# Shaping a minibinder against a DUF5017 protein

The target is a DUF5017 domain-containing protein from Flavobacteriaceae, and the sequence may represent just one domain. Its site is a surface of strands and loops with one short helical stretch, mixing aromatic side chains with polar and charged ones. The binder is helical and 83 residues long.

Target sequence: MKKFYLILAVGSLMFGACQKEELPEDSSVIIEGVSESVQESTEQAGEEEEGPAEYFKAKINGDLFEVEDPQLIKGTVYPSRNTGVINFDFSADGVDTSGEENVNMGFLFKVCFYDGPNTYYTGTTETVSWAMYWTDYGFWENHYAYGNEPGIVIVTNATDTFVEGTFEFEAYSSDTETTIEVEGEFGIRLESEEDYNS

Starting binder: DELIKKLIEEFEKFLEKFREKIEELRDEFPDAGSVIEMFERYEESLLEFMEESDDPVKILEFIDNLLSKMKFIIEQLEERLKR

Co-folded model of the target and the binder:
């Protein structure tokens, strides 16, 4: 709480320049927009028949997770709106059914300064890339402030439409005060080829 | 430079709006304290990153990444409330 006060105090010199209501009172509108759009995905997907099959597999503290529905795997390569830096964002969602209640879960990655097949590091002061695991119970992030080693995403194969690789990261959740070890592999069909064309 | 200032203002405006929203939903939102702590850590990490880096491109991407993470977290919390 007090830390927001410090940033507001410093940032007040810049506050007067903000004239556009980028985030108006309608946070609920954002919610509605997110929940709407199976149709929008369908139109963007266009002709999905041409790519290799998508896959996403992980071990979370040694426990296996595999996405069964490829539609829950998403990936996009795009230039950042503000800088033109090429980003590769990818995610996978799932449900853990091993307990008495189902638990929603998923993974979210952003690889900044993406340059095709290469090794990328997350969670350091030198990189802006990041990796996250989430469930209904919390959010686990790979970040140096938690004492985590840098996370690693290795892209092993990439075309204009398909990216394959592996990942490995340690992540901490303050919600649960636990640390997890994650490793896995992916093969992801890219969305929206026009935005990232060669 | 001007773009960095603009993104920092957007970040601060987002935090203020989020804080107001969470206060409205505090009784109905079981994880409000934990989420506030997460976003405070993001604010701290931005200050730390800007002290460590003098690359304006990386700073812009870092701020944008924080905004994206916060938006995602809010969306997930709102999904939990629907259940």
């Amino acid at each position: 709480m007090k830390k927001f006060y410090l940033i507001l105090a410093v940032g007040s010199l810049m506050f007067g320049a903000c004239q556009k209501e980028e985030l108006p009172e309608d946070s609920s509108v954002i919610i509605e927009g997110v929940s709407e759009s199976v149709q929008e995905s369908t139109e963007q997907a266009g002709e999905e028949e041409e790519g290799p099959a998508e896959y996403f597999k992980a071990k979370i503290n040694g426990d296996l997770f595999e996405v069964e529905d490829p539609q829950l795997i998403k990936g996009t390569v795009y230039p950042s709106r503000n800088t033109g830096v090429i980003n590769f964002d990818f995610s996978a969602d799932g449900v853990d059914t091993s307990g008495e209640e189902n638990v929603n879960m998923g993974f979210l990655f952003k690889v900044c300064f993406y340059d095709g097949p290469n090794t990328y590091y997350t969670g350091t002061t030198e990189t802006v890339s990041w990796a996250m695991y989430w469930t209904d119970y919390g959010f686990w992030e790979n970040h140096y402030a938690y004492g985590n080693e840098p996370g690693i995403v290795i892209v092993t194969n990439a075309t204009d439409t398909f990216v394959e690789g592996t990942f490995e990261f340690e992540a901490y959740s303050s919600d649960t005060e636990t640390t997890i070890e994650v490793e896995g592999e992916f093969g992801i069909r890219l969305e929206s080829e026009e935005d990232y064309n060669s | 430079d001007e773009l960095i200032k603009k993104l920092i203002e957007e970040f601060e405006k987002f935090l203020e709006k989020f804080r107001e929203k969470i206060e409205e939903l505090r009784d109905e939102f079981p994880d409000a304290g934990s989420v506030i702590e997460m976003f405070e850590r993001y604010e701290e990490s931005l200050l730390e990153f800007m002290e460590e880096s003098d690359d304006p491109v990386k700073i812009l991407e870092f701020i944008d990444n924080l905004l994206s993470k916060m938006k995602f977290i809010i969306e997930q919390l709102e999904e939990r409330l629907k259940r």

All structures and changes in binding here come from computation, not experiment. Each round is compared with the parent sequence, the best design up to that point.

## E61F/Q76L/R80N

What happens when helix 3 loses two charges and an amide? The variant ranks lower and docks differently. Binder E61 hydrogen-bonds to target S80 and T83, whereas phenylalanine can only pack. Binder R80 bonds to the backbone of target T135 and D136, which the shorter asparagine does not. L76 preserves packing on target W134 and F139, so the lost polar bonds are the likelier cost.

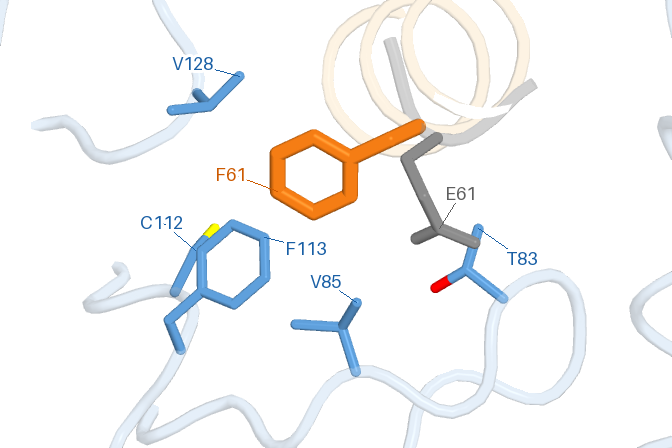
E61F near target T83, V85, F113 and V128, with the old binder overlaid on the new pose (old side chain gray, new orange, target blue). Throughout, dashed lines are the polar contacts of just the one model drawn; the discussion ignores those that don't recur across predictions.

## K5W/K71H/E78A

Does removing these three charges matter? The design scores level with the parent sequence. None of these binder positions holds a steady target contact, before or after, which probably explains the indifference.

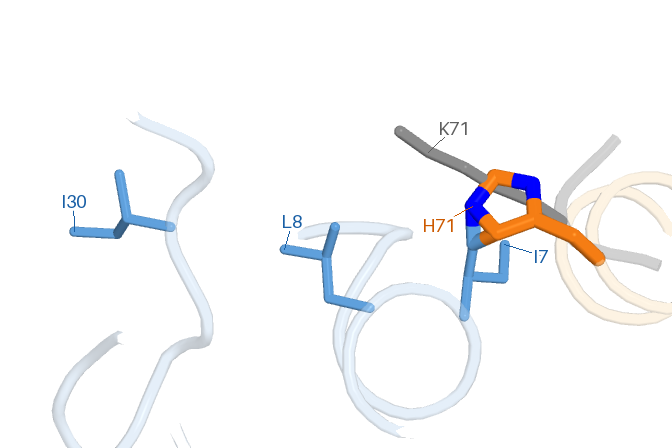
K71H with target I7, L8 and I30.

## M38L/E48W/F49S

How does helix 2 respond to these substitutions? They are expected to reduce affinity. Binder M38 packs on target F139, while leucine only grazes target E141 and Y146. W48 exchanges a hydrogen bond to target Y144 for packing on target T125, and S49 gives up most of the phenylalanine's contact with target T125 and V128. Any of these losses could contribute.

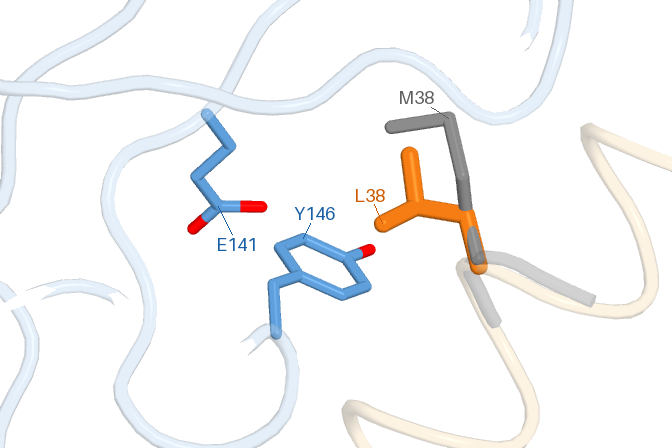
M38L near target E141 and Y146, with the old binder overlaid on the new pose.

## E44V/F49L/F72N

What follows from replacing two phenylalanines and a glutamate? The ranking hardly moves. Binder F72 lies against target L108, M132, W134 and F139, and asparagine retains only L108. L49 still packs on target T125, and position 44 stays out of contact. New interactions, including binder S45 bonding to target Y144, may compensate as the pose shifts.

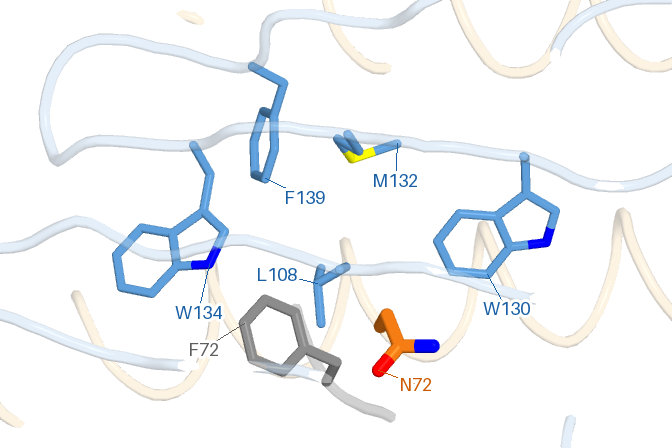
F72N with target L108, W130, M132, W134 and F139.

## F18N/K58L/N65S

Where do an asparagine, a leucine and a serine leave the design? It ranks higher and becomes the parent sequence. Binder S65 loses the asparagine's hydrogen bond to target K110, keeps the one to the target V128 backbone, and adds bonds to target W130. The smaller side chain may let helix 3 settle closer.

Binder L58 keeps packing on target F113 but drops the lysine's bond to the target E126 backbone, while position 18 has no steady contact. Binder E10 also gains a salt bridge to target R81, so no single mutation can claim the improvement.

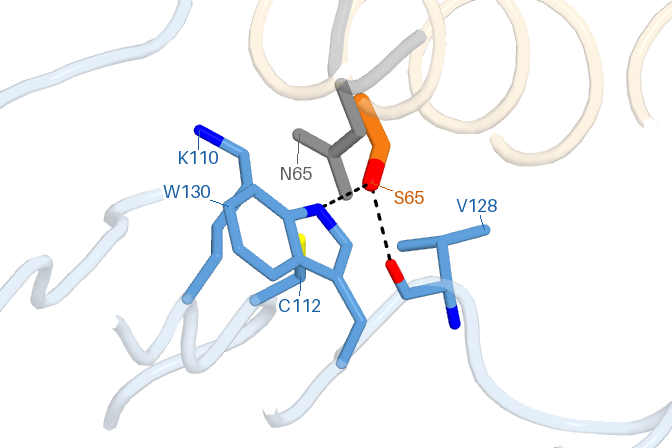
N65S with target K110, C112, V128 and W130.

## S34N/I73L/R83Y

What about two conservative swaps and a terminal tyrosine? This combination is inferior by the score. Binder N34 still bonds to target D175, and L73 still packs on target M132 and F139. Tyrosine, however, cannot replace binder R83's salt bridge to target D136, making that the leading suspect.

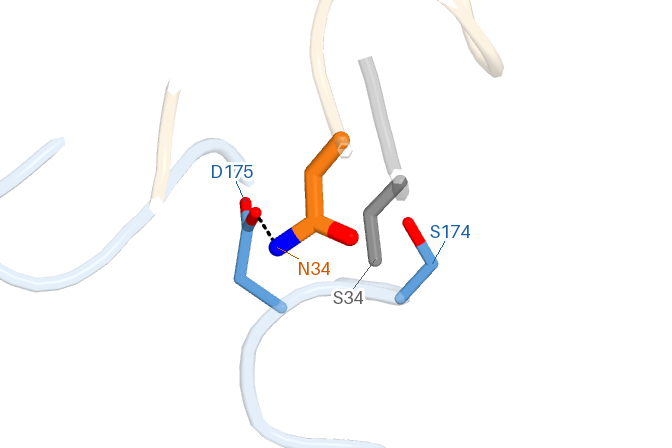
S34N with target S174 and D175.

## E12K/K69I/F72A

How does a charge reversal fare alongside two hydrophobic replacements? The trio is expected to enhance affinity and is carried forward. Binder position 12 remains away from the interface. At 69, lysine packs on target W130 and M132, while isoleucine meets W130 and H143, a plausible home for an uncharged side chain.

Binder A72 only brushes the surface that phenylalanine covered. Less bulk may permit the accompanying shift, in which binder S68 bonds to target W130 and binder S45 and F62 pack on target Y144.

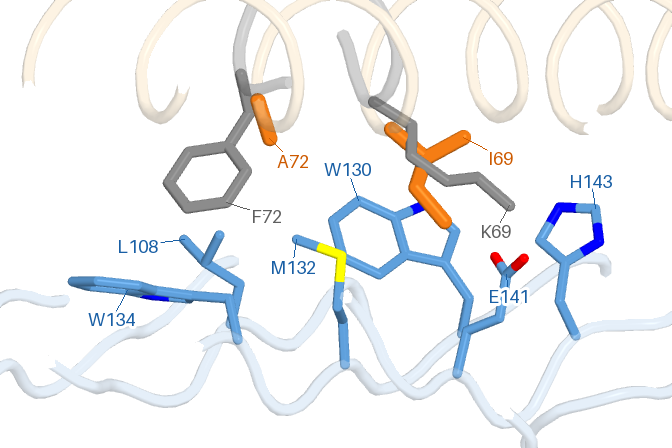
K69I and F72A with target L108, W130, M132, W134, E141 and H143.

## V57E/L58V/S65W

What do a glutamate, a valine and a tryptophan do to helix 3? The variant scores far below the parent sequence, and no reliable pose emerges. Binder V57 and L58 previously packed on target T83 and F113, and S65 bonded to target V128 and W130. Tryptophan may not fit the serine's space, though the altered contacts cannot be read.

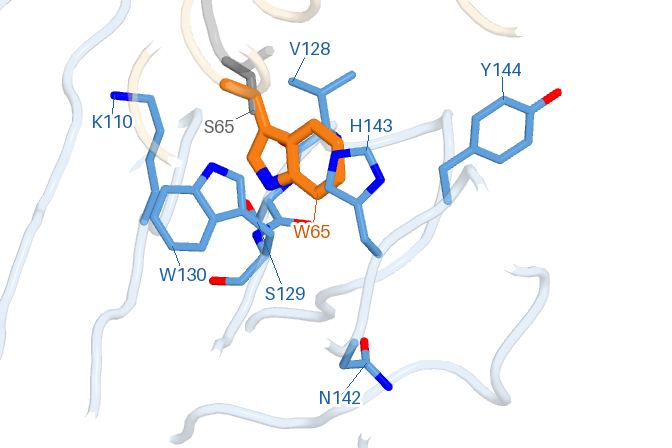
S65W laid onto the earlier design's pose, with target K110, V128, W130, H143 and Y144.

## E61Y/F62V/S65E

And a different trio in the same helix? It ranks far lower, again without a trustworthy pose. The mutations replace binder E61, bonded to target S80 and T83, F62, packed on target V128 and Y144, and the small S65. Crowding at 65 could explain both this round and the previous one, but neither isolates it.

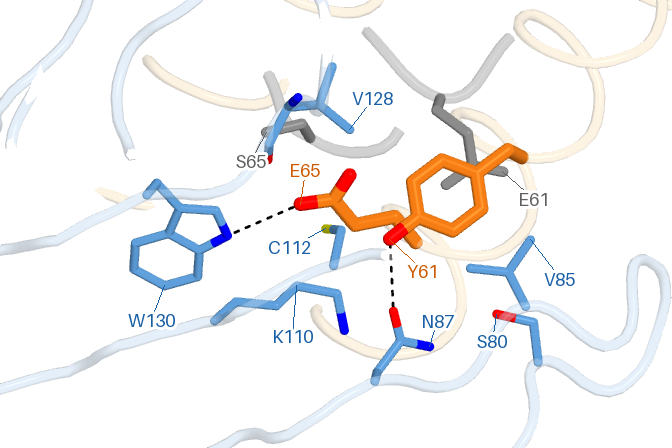
E61Y and S65E with target S80, V85, K110, V128 and W130.

## M38K/F62A/Q76R

What comes of two positive charges and an alanine? Predicted affinity is essentially unchanged. Binder M38 has only glancing contacts, whereas lysine forms salt bridges to target E141 and D175 and a hydrogen bond to target S174. A62 loses target Y144, and R76 packs on target W134 and F139 as glutamine did. Gains and losses may cancel.

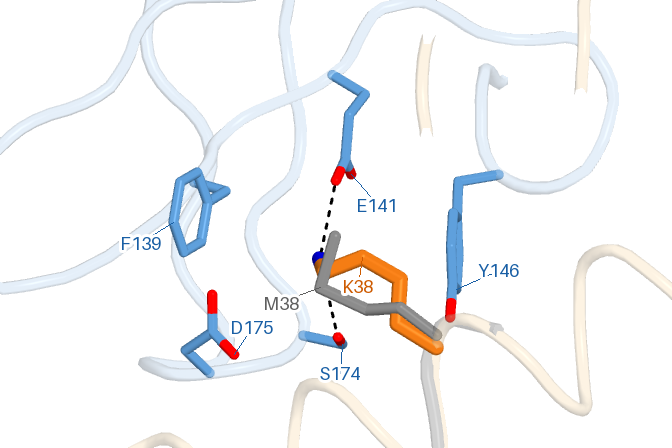
M38K with target F139, E141, Y146, S174 and D175.

## L7W/I69L/Q76I

How do three hydrophobic replacements compare? They score about even with the parent sequence. Binder W7 turns a faint contact into packing on target R81 and N82, with a hydrogen bond to N82. L69 adds target M132, and I76 keeps glutamine's partners. Possibly offsetting this, binder E10 loses its bridge to target R81, and binder S68 its bond to target W130.

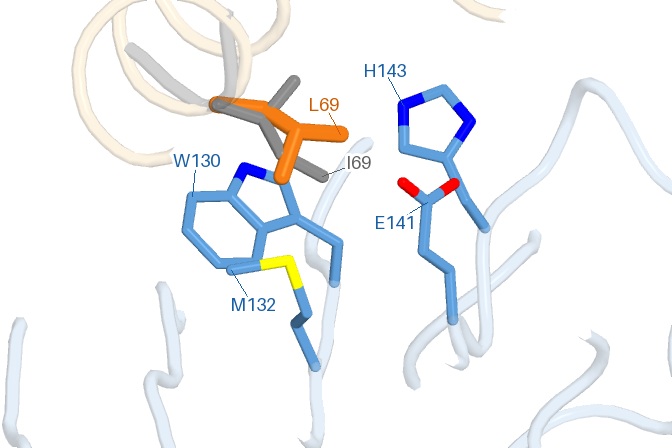
I69L near target W130, M132, E141 and H143, with the old binder overlaid on the new pose.

## L3F/F62L/R83Q

What if both ends change along with position 62? The result is far inferior by the score. Binder F3 still packs on target N82, but L62 loses target Y144 and scarcely reaches V128. Q83 gives up the salt bridge to target D136, and binder E10 and D64 both lose theirs to target R81. Since alanine was tolerated at 62, the lost charge pairs seem the better explanation.

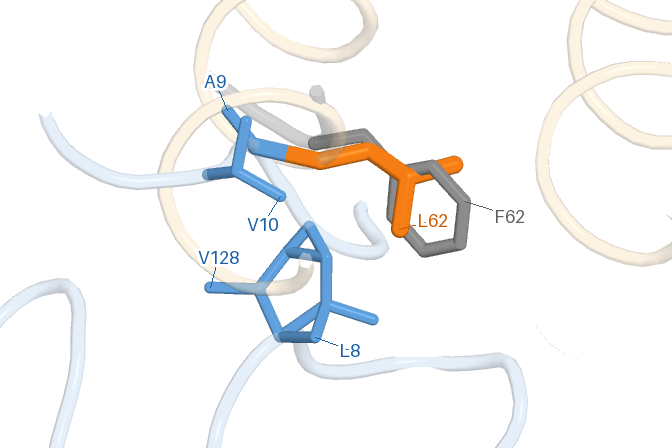
F62L with target L8, A9, V10 and V128, the old binder overlaid on the new pose.

## L58K/I69K/A72P

What happens when two lysines return alongside a proline? Affinity is expected to fall sharply. Binder K58 barely reaches target F113, where leucine packed, and K69 trades target H143 for M132. P72 touches target L108, but proline lacks the backbone hydrogen a helix needs and may distort helix 3.

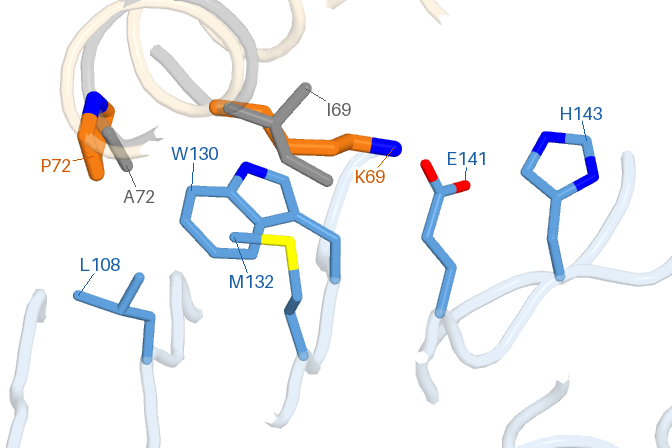
I69K and A72P with target L108, W130, M132, E141 and H143.

## R41K/I69W/L77I

How does a tryptophan fare with two conservative swaps? The design ranks far lower. Binder W69 spreads onto target L108, A131 and M132 while keeping W130 and H143. Meanwhile K41 loses arginine's bond to the target A145 backbone, and I77 loses leucine's packing on target F139. The large ring may displace its neighbours; broader contact at one position does not ensure a better design.

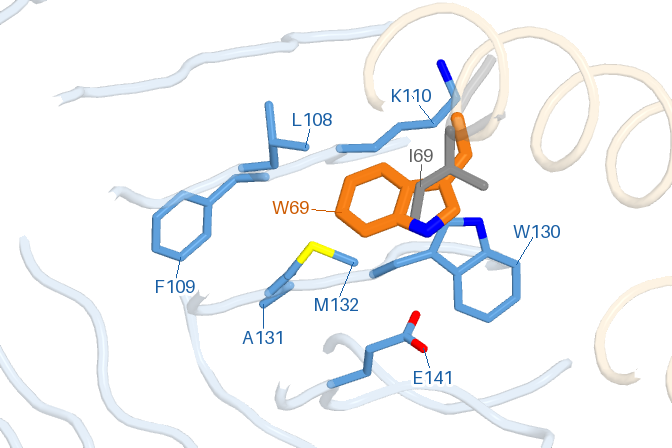
I69W near target L108, W130, A131 and M132, with the old binder overlaid on the new pose.

## L3S/V57F/R80D

What about a serine, a phenylalanine and a charge reversal? The variant scores well below the parent sequence, a large drop. Binder S3 leaves target N82, while F57 extends its packing from target T83 to V85 and F113. D80 replaces arginine's backbone hydrogen bonds with a negative charge beside target D136, where repulsion is a likely penalty.

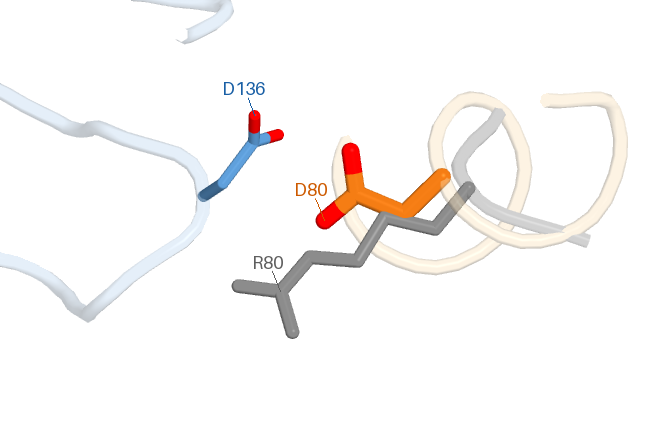
R80D near target D136, with the old binder overlaid on the new pose.

## L3V/F62L/I73M

What do three swaps among hydrophobic residues achieve? The design is superior by the score and becomes the parent sequence. Each keeps its partners: binder V3 on target N82, L62 on target V128 and Y144, and M73 on target M132 and F139. Binder I69 additionally reaches target E141, but the contacts do not clearly explain the gain. F62L also appeared in a much poorer variant, so its companions evidently matter.

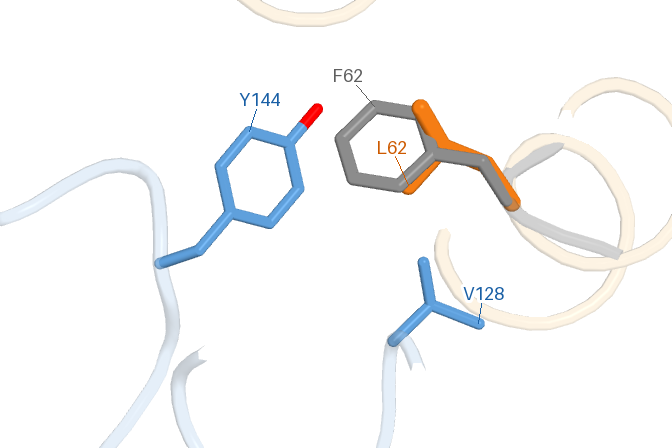
F62L with target V128 and Y144.

## V57I/L66N/Q76R

Where do these helix 3 mutations lead? The variant ranks alongside the parent sequence, which is retained. Binder I57 adds target F113 to its packing, and R76 keeps target W134 and F139. N66 hydrogen-bonds to target H143 and Y144, which leucine only skimmed. The cost of taking those polar groups out of water may cancel the benefit.

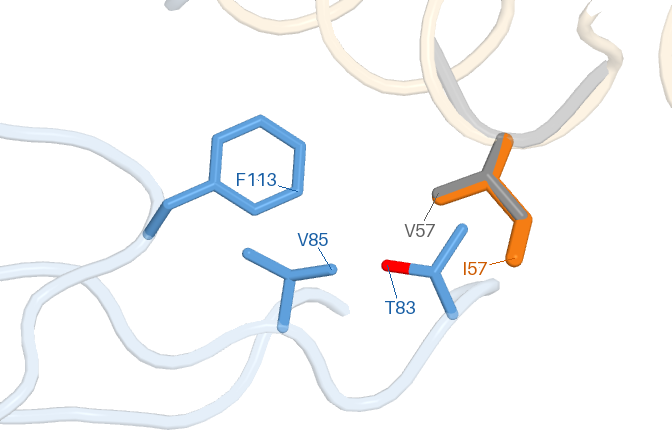
V57I near target T83, V85 and F113, with the old binder overlaid on the new pose.

## What this target wants

The best design carries L3V/E12K/F18N/K58L/F62L/N65S/K69I/F72A/I73M. It ranks far higher than the start, with a confidently predicted interface.

Final binder: DEVIKKLIEEFKKFLEKNREKIEELRDEFPDAGSVIEMFERYEESLLEFMEESDDPVLILELIDSLLSIMKAMIEQLEERLKR

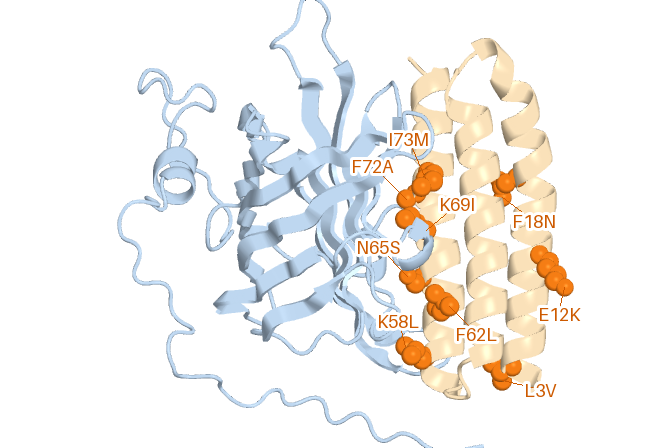
The final complex, target pale blue and binder pale orange, with side chains that differ from the start as orange spheres.

The predictions favor a binder whose helix 3 carries most of the interface. It wants a small hydrogen-bonding serine at 65 beside target V128 and W130, and glutamate at 61 for target S80 and T83. Medium hydrophobic side chains suit binder 58 against target F113, 62 against V128 and Y144, 69 against W130, and 73 and 77 against F139. Alanine suffices at binder 72, and 76 accepts varied side chains.

Polar contacts secure the edges in the models. Binder R80 and R83 engage target D136, binder E10 and D64 pair with target R81, and binder R41 and S45 bond to target A145 and Y144.

The predictions disfavor replacing binder R80 or R83, larger side chains at 65, tryptophan at 69, aromatics at 61 and proline within helix 3. Because the mutations always came in groups, these preferences are inferences from combinations.